# A minibinder against an EVE domain-containing protein

## The starting design and how it sat

The starting design was a helical minibinder of 94 residues, directed at an EVE domain-containing protein from Bacteria candidate phyla.

Target sequence: MPQTFLAKTEPSSFSISDFVRDQITPWDGVHNYQAINVIKTWSIGDIVLIYHSVKEAQIVGIAQVVTQPIPNLGDLRPSVVADLRLLRVLEPSEYVTIKQVKASGLFDDWYLVKQSRLSVMPVPDNFLTWLGNFWLPESLSCLPKITSASGLTNSPKTN

Starting binder: MSNENLSPEEVQEGMVEFLEEASPSLGKGYFTDEQNRELSELIDELENAKTNDERIAANRKLVDFLEKHPGQPELGEFILQHLRLNIDYLKRQQ

The two are predicted to dock like this:
């Protein structure tokens, strides 16, 4: 079961800079039923990659779930809420865009590629491994360790 | 915070959209075909409500339905909590 998720935000509404200012924010305003169901599976300590949607379309930060998801009874529209704590703002050299994800051909079955309107989703383990090609060690240290069966079998090596 | 500024129309649209997406999961294994049709008709009544009195009545009918036929327990309670919030909100708009 993955413990890493991705959450989208429109930077004009709430950006990574706003997240730096606030440090801890309620992750609210999610009204799509599928996305609500994903948030309901969050546990305290889970990692949430912050994705800037619309024009940027890229992962820009790393956050952590710090409260249990609950119904948001301050929202007149059905929704759930949990607080996220900012762990790290990615350097521009670390940004991973949707174009890069699609161009890899490795993640066509992942919701980020298949359902462009879905705003919260689990992150597959192979994507976390793939981030090693872009992220600095400090950023990778924020991720939960992936249990590897073995990197020595079936692992293709280029000549 | 911006939820306090929602119009009755926006609150209604949000609830209808959620119910339409959630109703298969709410009823699967819990509702008869007749109960599913009744739920669908109550959602349509909410969608077509034009006055606050009509919106309150449509929300109350949905509450009554879920109190008699809870459906999937967690989802049913989640929907009930929000329907009741909407009724309270709409009463304050008068």

All structures and binding effects here were computed, and none was tested experimentally.

Binder helices 1 and 4 lay against target Tyr33, Ile36 and the mostly looped stretch from Pro71 to Val80. Each mutant carried several binder swaps and was compared with the template, the best design up to that point.

## The rim and helix 4

The first mutant combined Ser25 to Tyr, Asn86 to Asp and Tyr89 to Phe. Ser25 had grazed target Tyr33, while Asn86 brushed target Leu76 and Tyr89 rested on it. For predicted binding, the combination was strongly detrimental. It could not be placed reliably on the target, leaving the cause unclear.

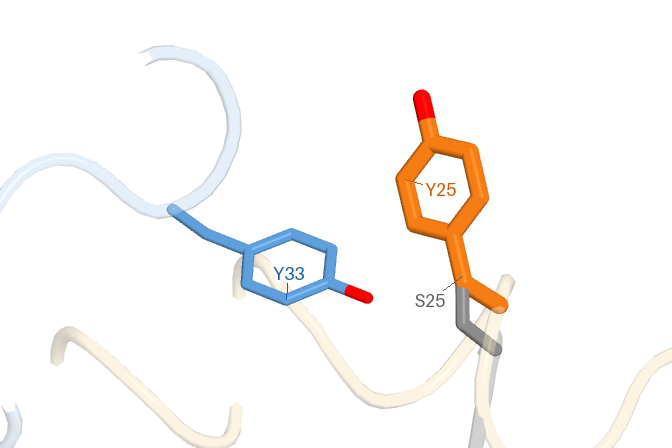
Binder Ser25 to Tyr beside target Tyr33, with the old side chain gray, the new one orange and target residues blue. Here and below, any dashes link polar atoms that lie close in one sampled model; the text follows the consensus of the predictions, so the two can differ.

Leu6 to Pro, Leu85 to Lys and Tyr89 to Arg replaced residues lying on target Leu76 and Arg77, Leu73, and Leu76, respectively. When they were modeled, the complex was greatly destabilized. Arg89 hydrogen-bonded to the backbone of target Leu73 and Asp75, but Pro6 made no lasting contact and Lys85 only skimmed Leu73. The new bonds may not have repaid the lost hydrophobic packing.

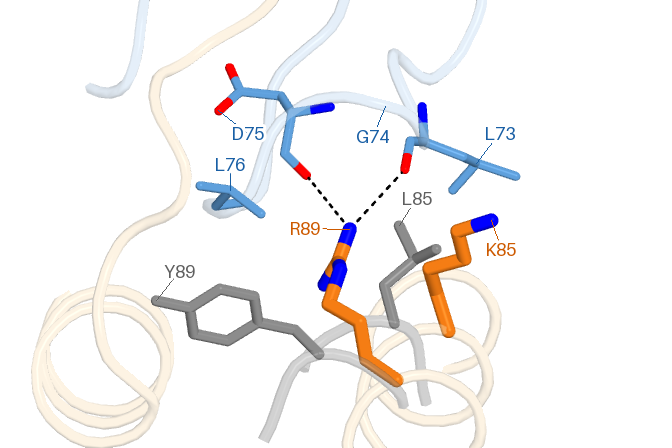
Binder Tyr89 to Arg and Leu85 to Lys near target Leu73, Asp75 and Leu76.

Gln81 to Trp and His82 to Val changed a residue at the edge of target Pro71 and Leu73 and one resting on target Pro78. The pair was predicted to make the binder bind far worse. No dependable pose emerged, though valine may have been too short to reach the loop.

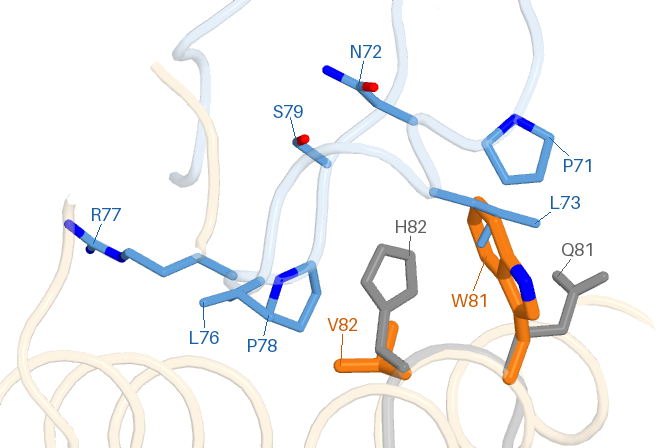
Binder His82 to Val and Gln81 to Trp, overlaid on the template's pose near target Pro71, Leu73 and Pro78.

## The aromatic core and its neighbors

Leu6 to Met came with Phe78 to Tyr. Leu6 had touched target Leu76 and Arg77, and Phe78 had nestled among target Pro71, Pro78, Ser79 and Val80. The predicted effect was severely detrimental. The pose was uncertain, but a hydroxyl could be costly in such an enclosed spot.

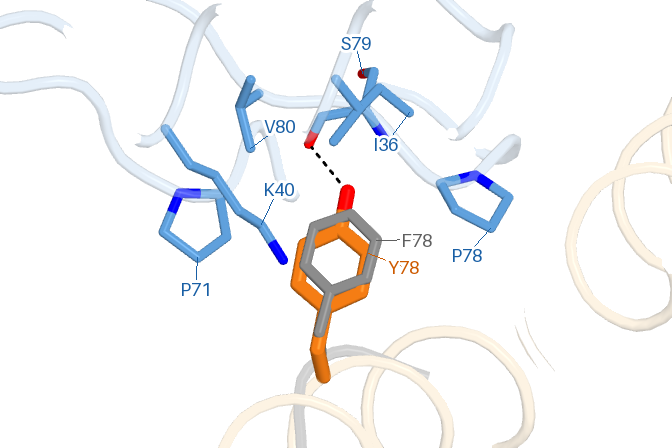
Binder Phe78 to Tyr among target Pro71, Pro78, Ser79 and Val80.

Leu6 to Phe was joined by Phe18 to His and Ala22 to Tyr. Besides the Leu6 contacts, this involved Phe18, against target Tyr33, Ile36 and Pro78, and Ala22, against Tyr33. The modeled complex was heavily destabilized and had no trustworthy pose. A more polar ring at 18 or crowding at 22 could have been responsible.

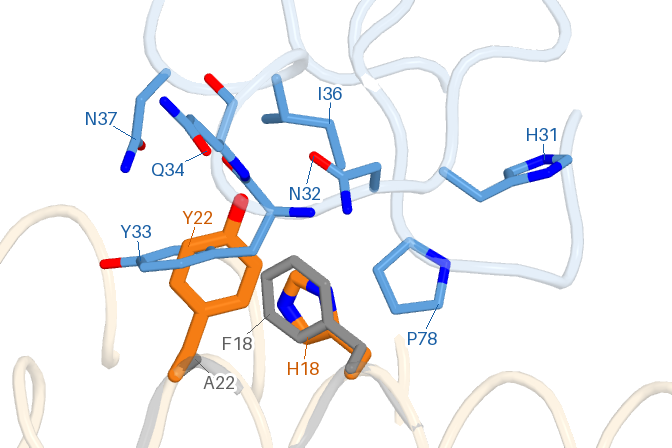
Binder Phe18 to His and Ala22 to Tyr, overlaid on the template's pose near target Tyr33, Ile36 and Pro78.

## The outer surface and the face over target Pro78

Glu20 to Lys and Gln72 to Asp altered residues with no persistent target contact. They were predicted to make the binder bind better, and this mutant became the template. Neither new side chain engaged the target, so contacts did not explain the gain.

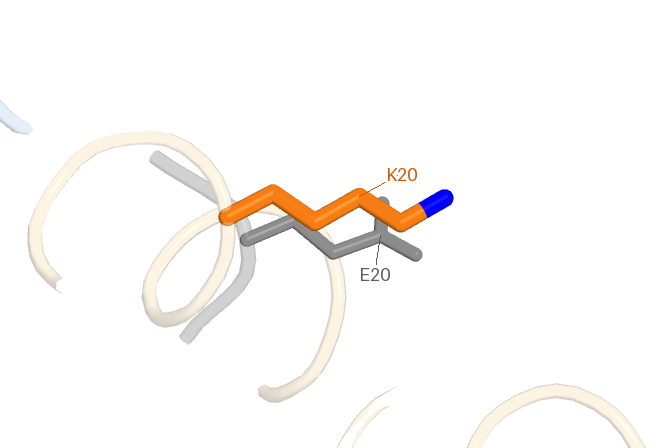
Binder Glu20 to Lys, with no target residue close enough to draw.

Gln35 to Glu accompanied His82 to Phe. Gln35 lay off the interface, while His82 touched target Pro78 and, in this template, hydrogen-bonded to the backbone of target Asn72. For predicted binding the pair was beneficial, and both swaps were kept. Glu35 stayed clear, whereas Phe82 spread across target Pro71, Asn72, Leu73, Arg77 and Pro78. That broader nonpolar packing probably outweighed the lost hydrogen bond, although the swap was not tried alone.

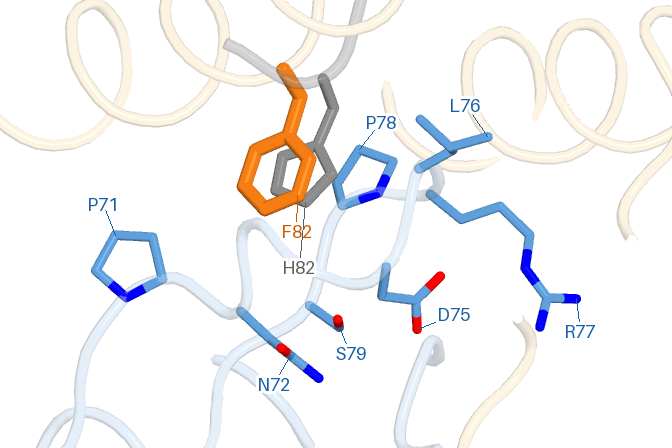
Binder His82 to Phe beside target Pro71, Asn72, Arg77 and Pro78.

Val11 to Phe and Phe82 to Trp enlarged a residue on target Leu76 and the ring just installed. In the model, the complex was sharply destabilized. Phe11 still met Leu76, and Trp82 added packing and hydrogen bonds to the backbone of target Asp75 and Arg77. The extra contacts did not account for the result, and either larger ring may have strained the fit.

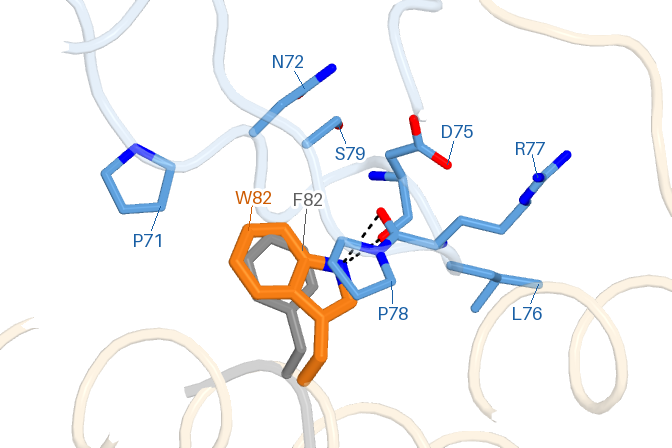
Binder Phe82 to Trp beside target Asp75, Arg77 and Pro78.

## The N-terminal arm and the target loop

Gly14 to Asn and Tyr89 to Gln changed a residue just reaching target Arg77 and Pro78 and another lying on target Leu76. The mutant was predicted to bind about the same and was not kept. Asn14 leaned on Arg77, Gln89 still covered Leu76, and binder Asn86 gained a hydrogen bond to the Leu76 backbone. A ring at 89 appeared dispensable here.

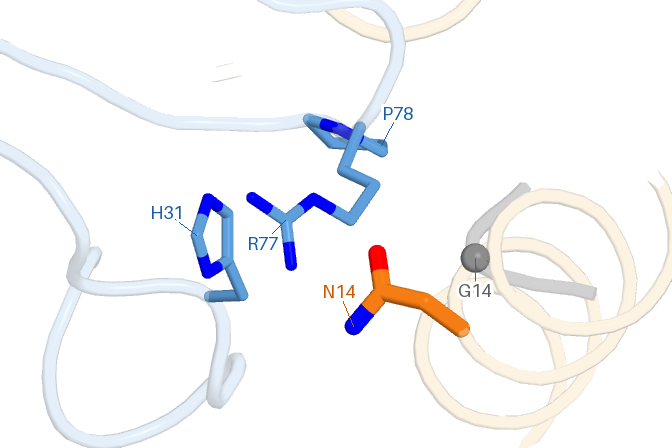
Binder Gly14 to Asn near target Arg77 and Pro78.

Met1 to Arg and Ala22 to Val replaced residues touching target Phe14 and Tyr33, respectively. Their predicted effect was roughly neutral, and the template stood. Arg1 moved to target Asp28, and Val22 remained on Tyr33. Binder Glu21 gained hydrogen bonds to target Asn32 and the Tyr33 backbone, perhaps offsetting the loss of binder Phe18's contact with target Ile36 and binder Ser25's hydrogen bond to Tyr33.

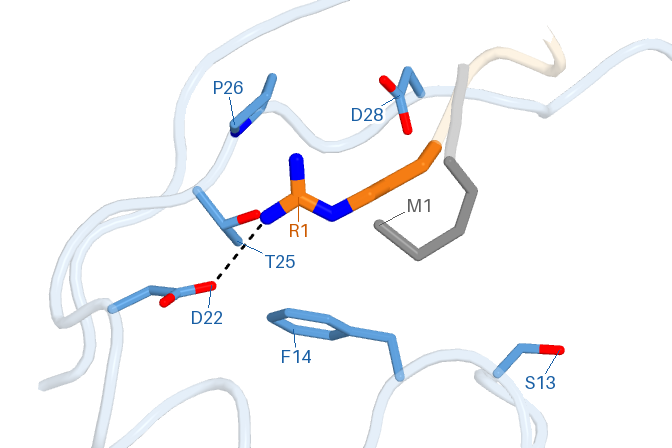
Binder Met1 to Arg near target Phe14 and Asp28.

## The patches around target Tyr33 and Leu73

Asn3 to Gly, Phe18 to Leu and Leu85 to Phe came together. Asn3 had skimmed target Asp75, Phe18 had spanned target Tyr33, Ile36 and Pro78, and Leu85 had covered target Leu73. The modeled complex was greatly destabilized. Gly3 only brushed the target, Phe85 stayed on Leu73, and Leu18 missed Ile36. Binder Ser25 lost its hydrogen bond, although binder Glu17 gained a salt bridge to target Arg77. Too little bulk at 18 or too much at 85 was a plausible cause.

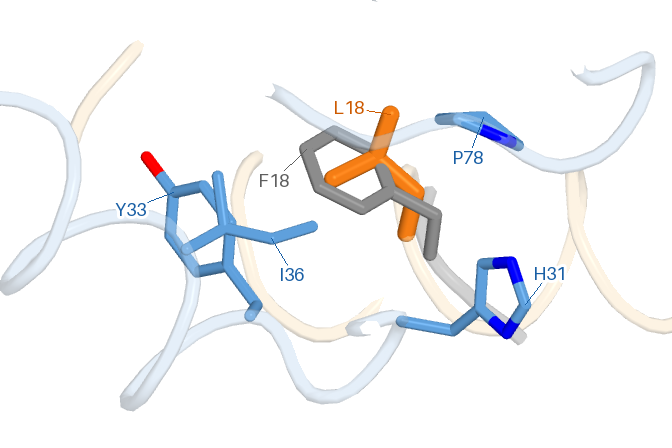
Binder Phe18 to Leu beside target Tyr33, Ile36 and Pro78.

Leu6 to Gln and Leu75 to Asp put polar groups where leucines had met target Arg77 and Tyr33. The mutant was expected to bind much as before and was not adopted. Both residues kept those contacts, with Gln6 also hydrogen-bonding to target Asp75 and binder Asp75 to target Tyr33. Binder Ser25 lost its bond, but the new polar partners may have compensated.

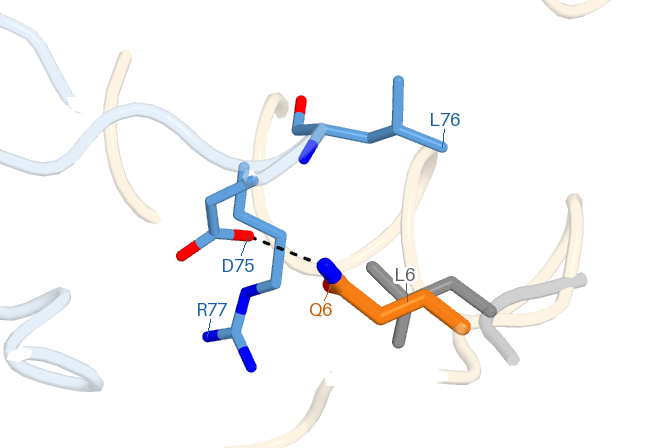
Binder Leu6 to Gln near target Asp75, Leu76 and Arg77.

## The helix 4 face and the second aromatic patch

Phe78 to Tyr and Phe82 to Asn changed both rings lying on target Pro71 and Pro78. For predicted binding, this was highly detrimental. No reliable pose was found, consistent with this surface preferring nonpolar rings.

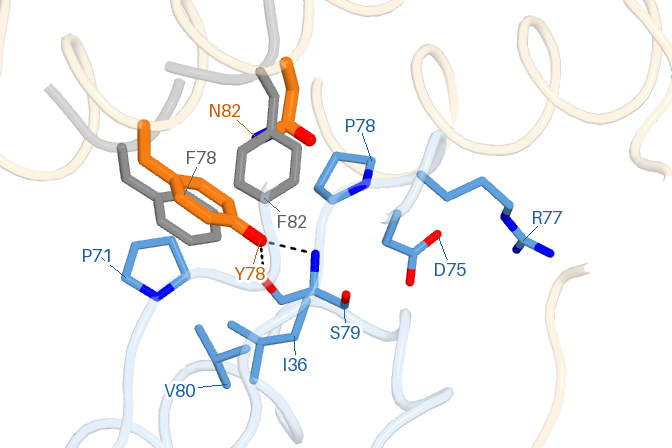
Binder Phe78 to Tyr and Phe82 to Asn near target Pro71, Pro78 and Val80.

Asn5 to Asp and Asn52 to Asp, both at positions without steady target contact, were combined with Leu85 to Val, where leucine had rested on target Leu73. The modeled complex was stabilized, and all three swaps entered the template. The aspartates stayed off the interface, Val85 lightly touched target Leu73 and Leu76, and binder Phe82 now reached Leu76. The smaller neighbor may have let that ring settle, though the added charges could also have contributed.

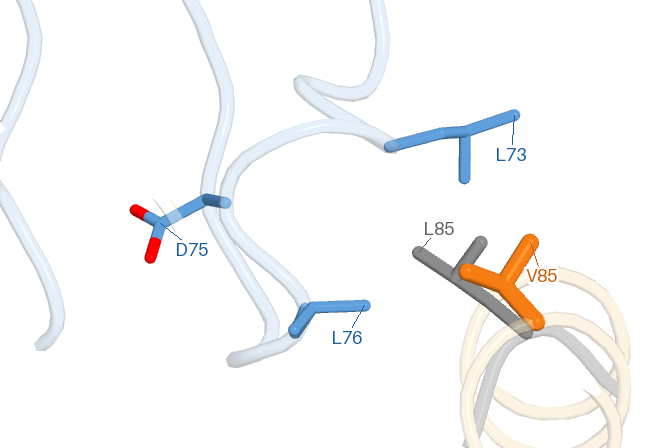
Binder Leu85 to Val near target Leu73 and Leu76.

Phe18 to Leu and Ala22 to Val altered two residues on target Tyr33, the former also touching target Ile36 and Pro78. The mutant was predicted to bind worse and was dropped. Both stayed on Tyr33, but Leu18 missed Ile36. Binder Met15, Ser25 and Phe82 also lost their contacts with target Pro78, Tyr33 and Leu76, respectively. Since Val22 had appeared in a neutral mutant, Leu18 was the likelier cause.

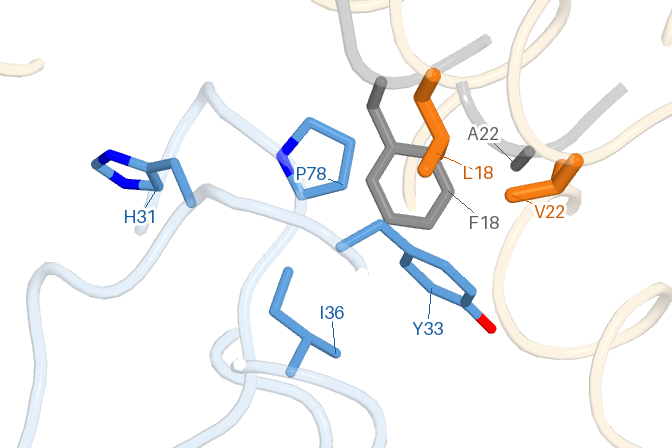
Binder Phe18 to Leu and Ala22 to Val beside target Tyr33, Ile36 and Pro78.

## The final design

The best design carried Asn5 to Asp, Glu20 to Lys, Gln35 to Glu, Asn52 to Asp, Gln72 to Asp, His82 to Phe and Leu85 to Val. It was predicted to bind far better than the start, with a confidently modeled interface.

Final binder: MSNEDLSPEEVQEGMVEFLKEASPSLGKGYFTDEENRELSELIDELENAKTDDERIAANRKLVDFLEKHPGDPELGEFILQFLRVNIDYLKRQQ

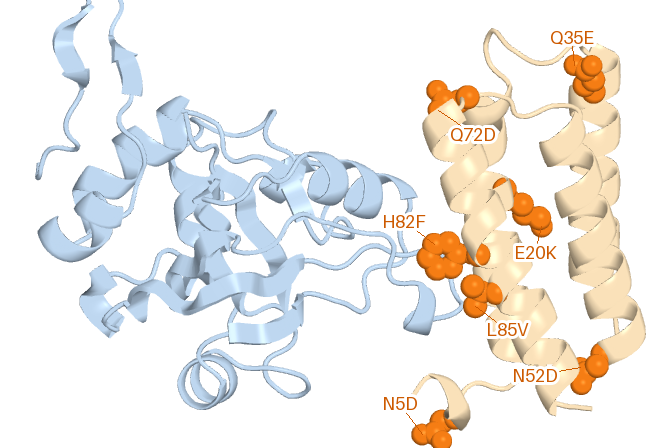
The final complex, with the target pale blue, the binder pale orange and side chains that differ from the start as orange spheres.

## What the target wanted

The predictions favored phenylalanines at binder positions 18, 78 and 82, gathered around target Pro78. Phe18 extended to target Tyr33 and Ile36, Phe78 to target Lys40, Pro71, Ser79 and Val80, and Phe82 to target Pro71, Asn72, Leu73, Leu76 and Arg77. Binder Val11 and Met15 supplied nonpolar support, while a small residue at 22 and hydrogen bonds from binder Glu21 and Ser25 suited target Tyr33. A compact valine was favored at 85, and the rim accepted Gln6, Asp75 and Gln89 in the binder.

The predictions argued against His or Leu at 18, Tyr at 78, Val, Asn or Trp at 82, and Lys or Phe at 85, although each was seen only alongside other swaps. Extra hydrogen bonds or bulk were no guarantee of better predicted binding, and a well-fitted aromatic core appeared to matter more.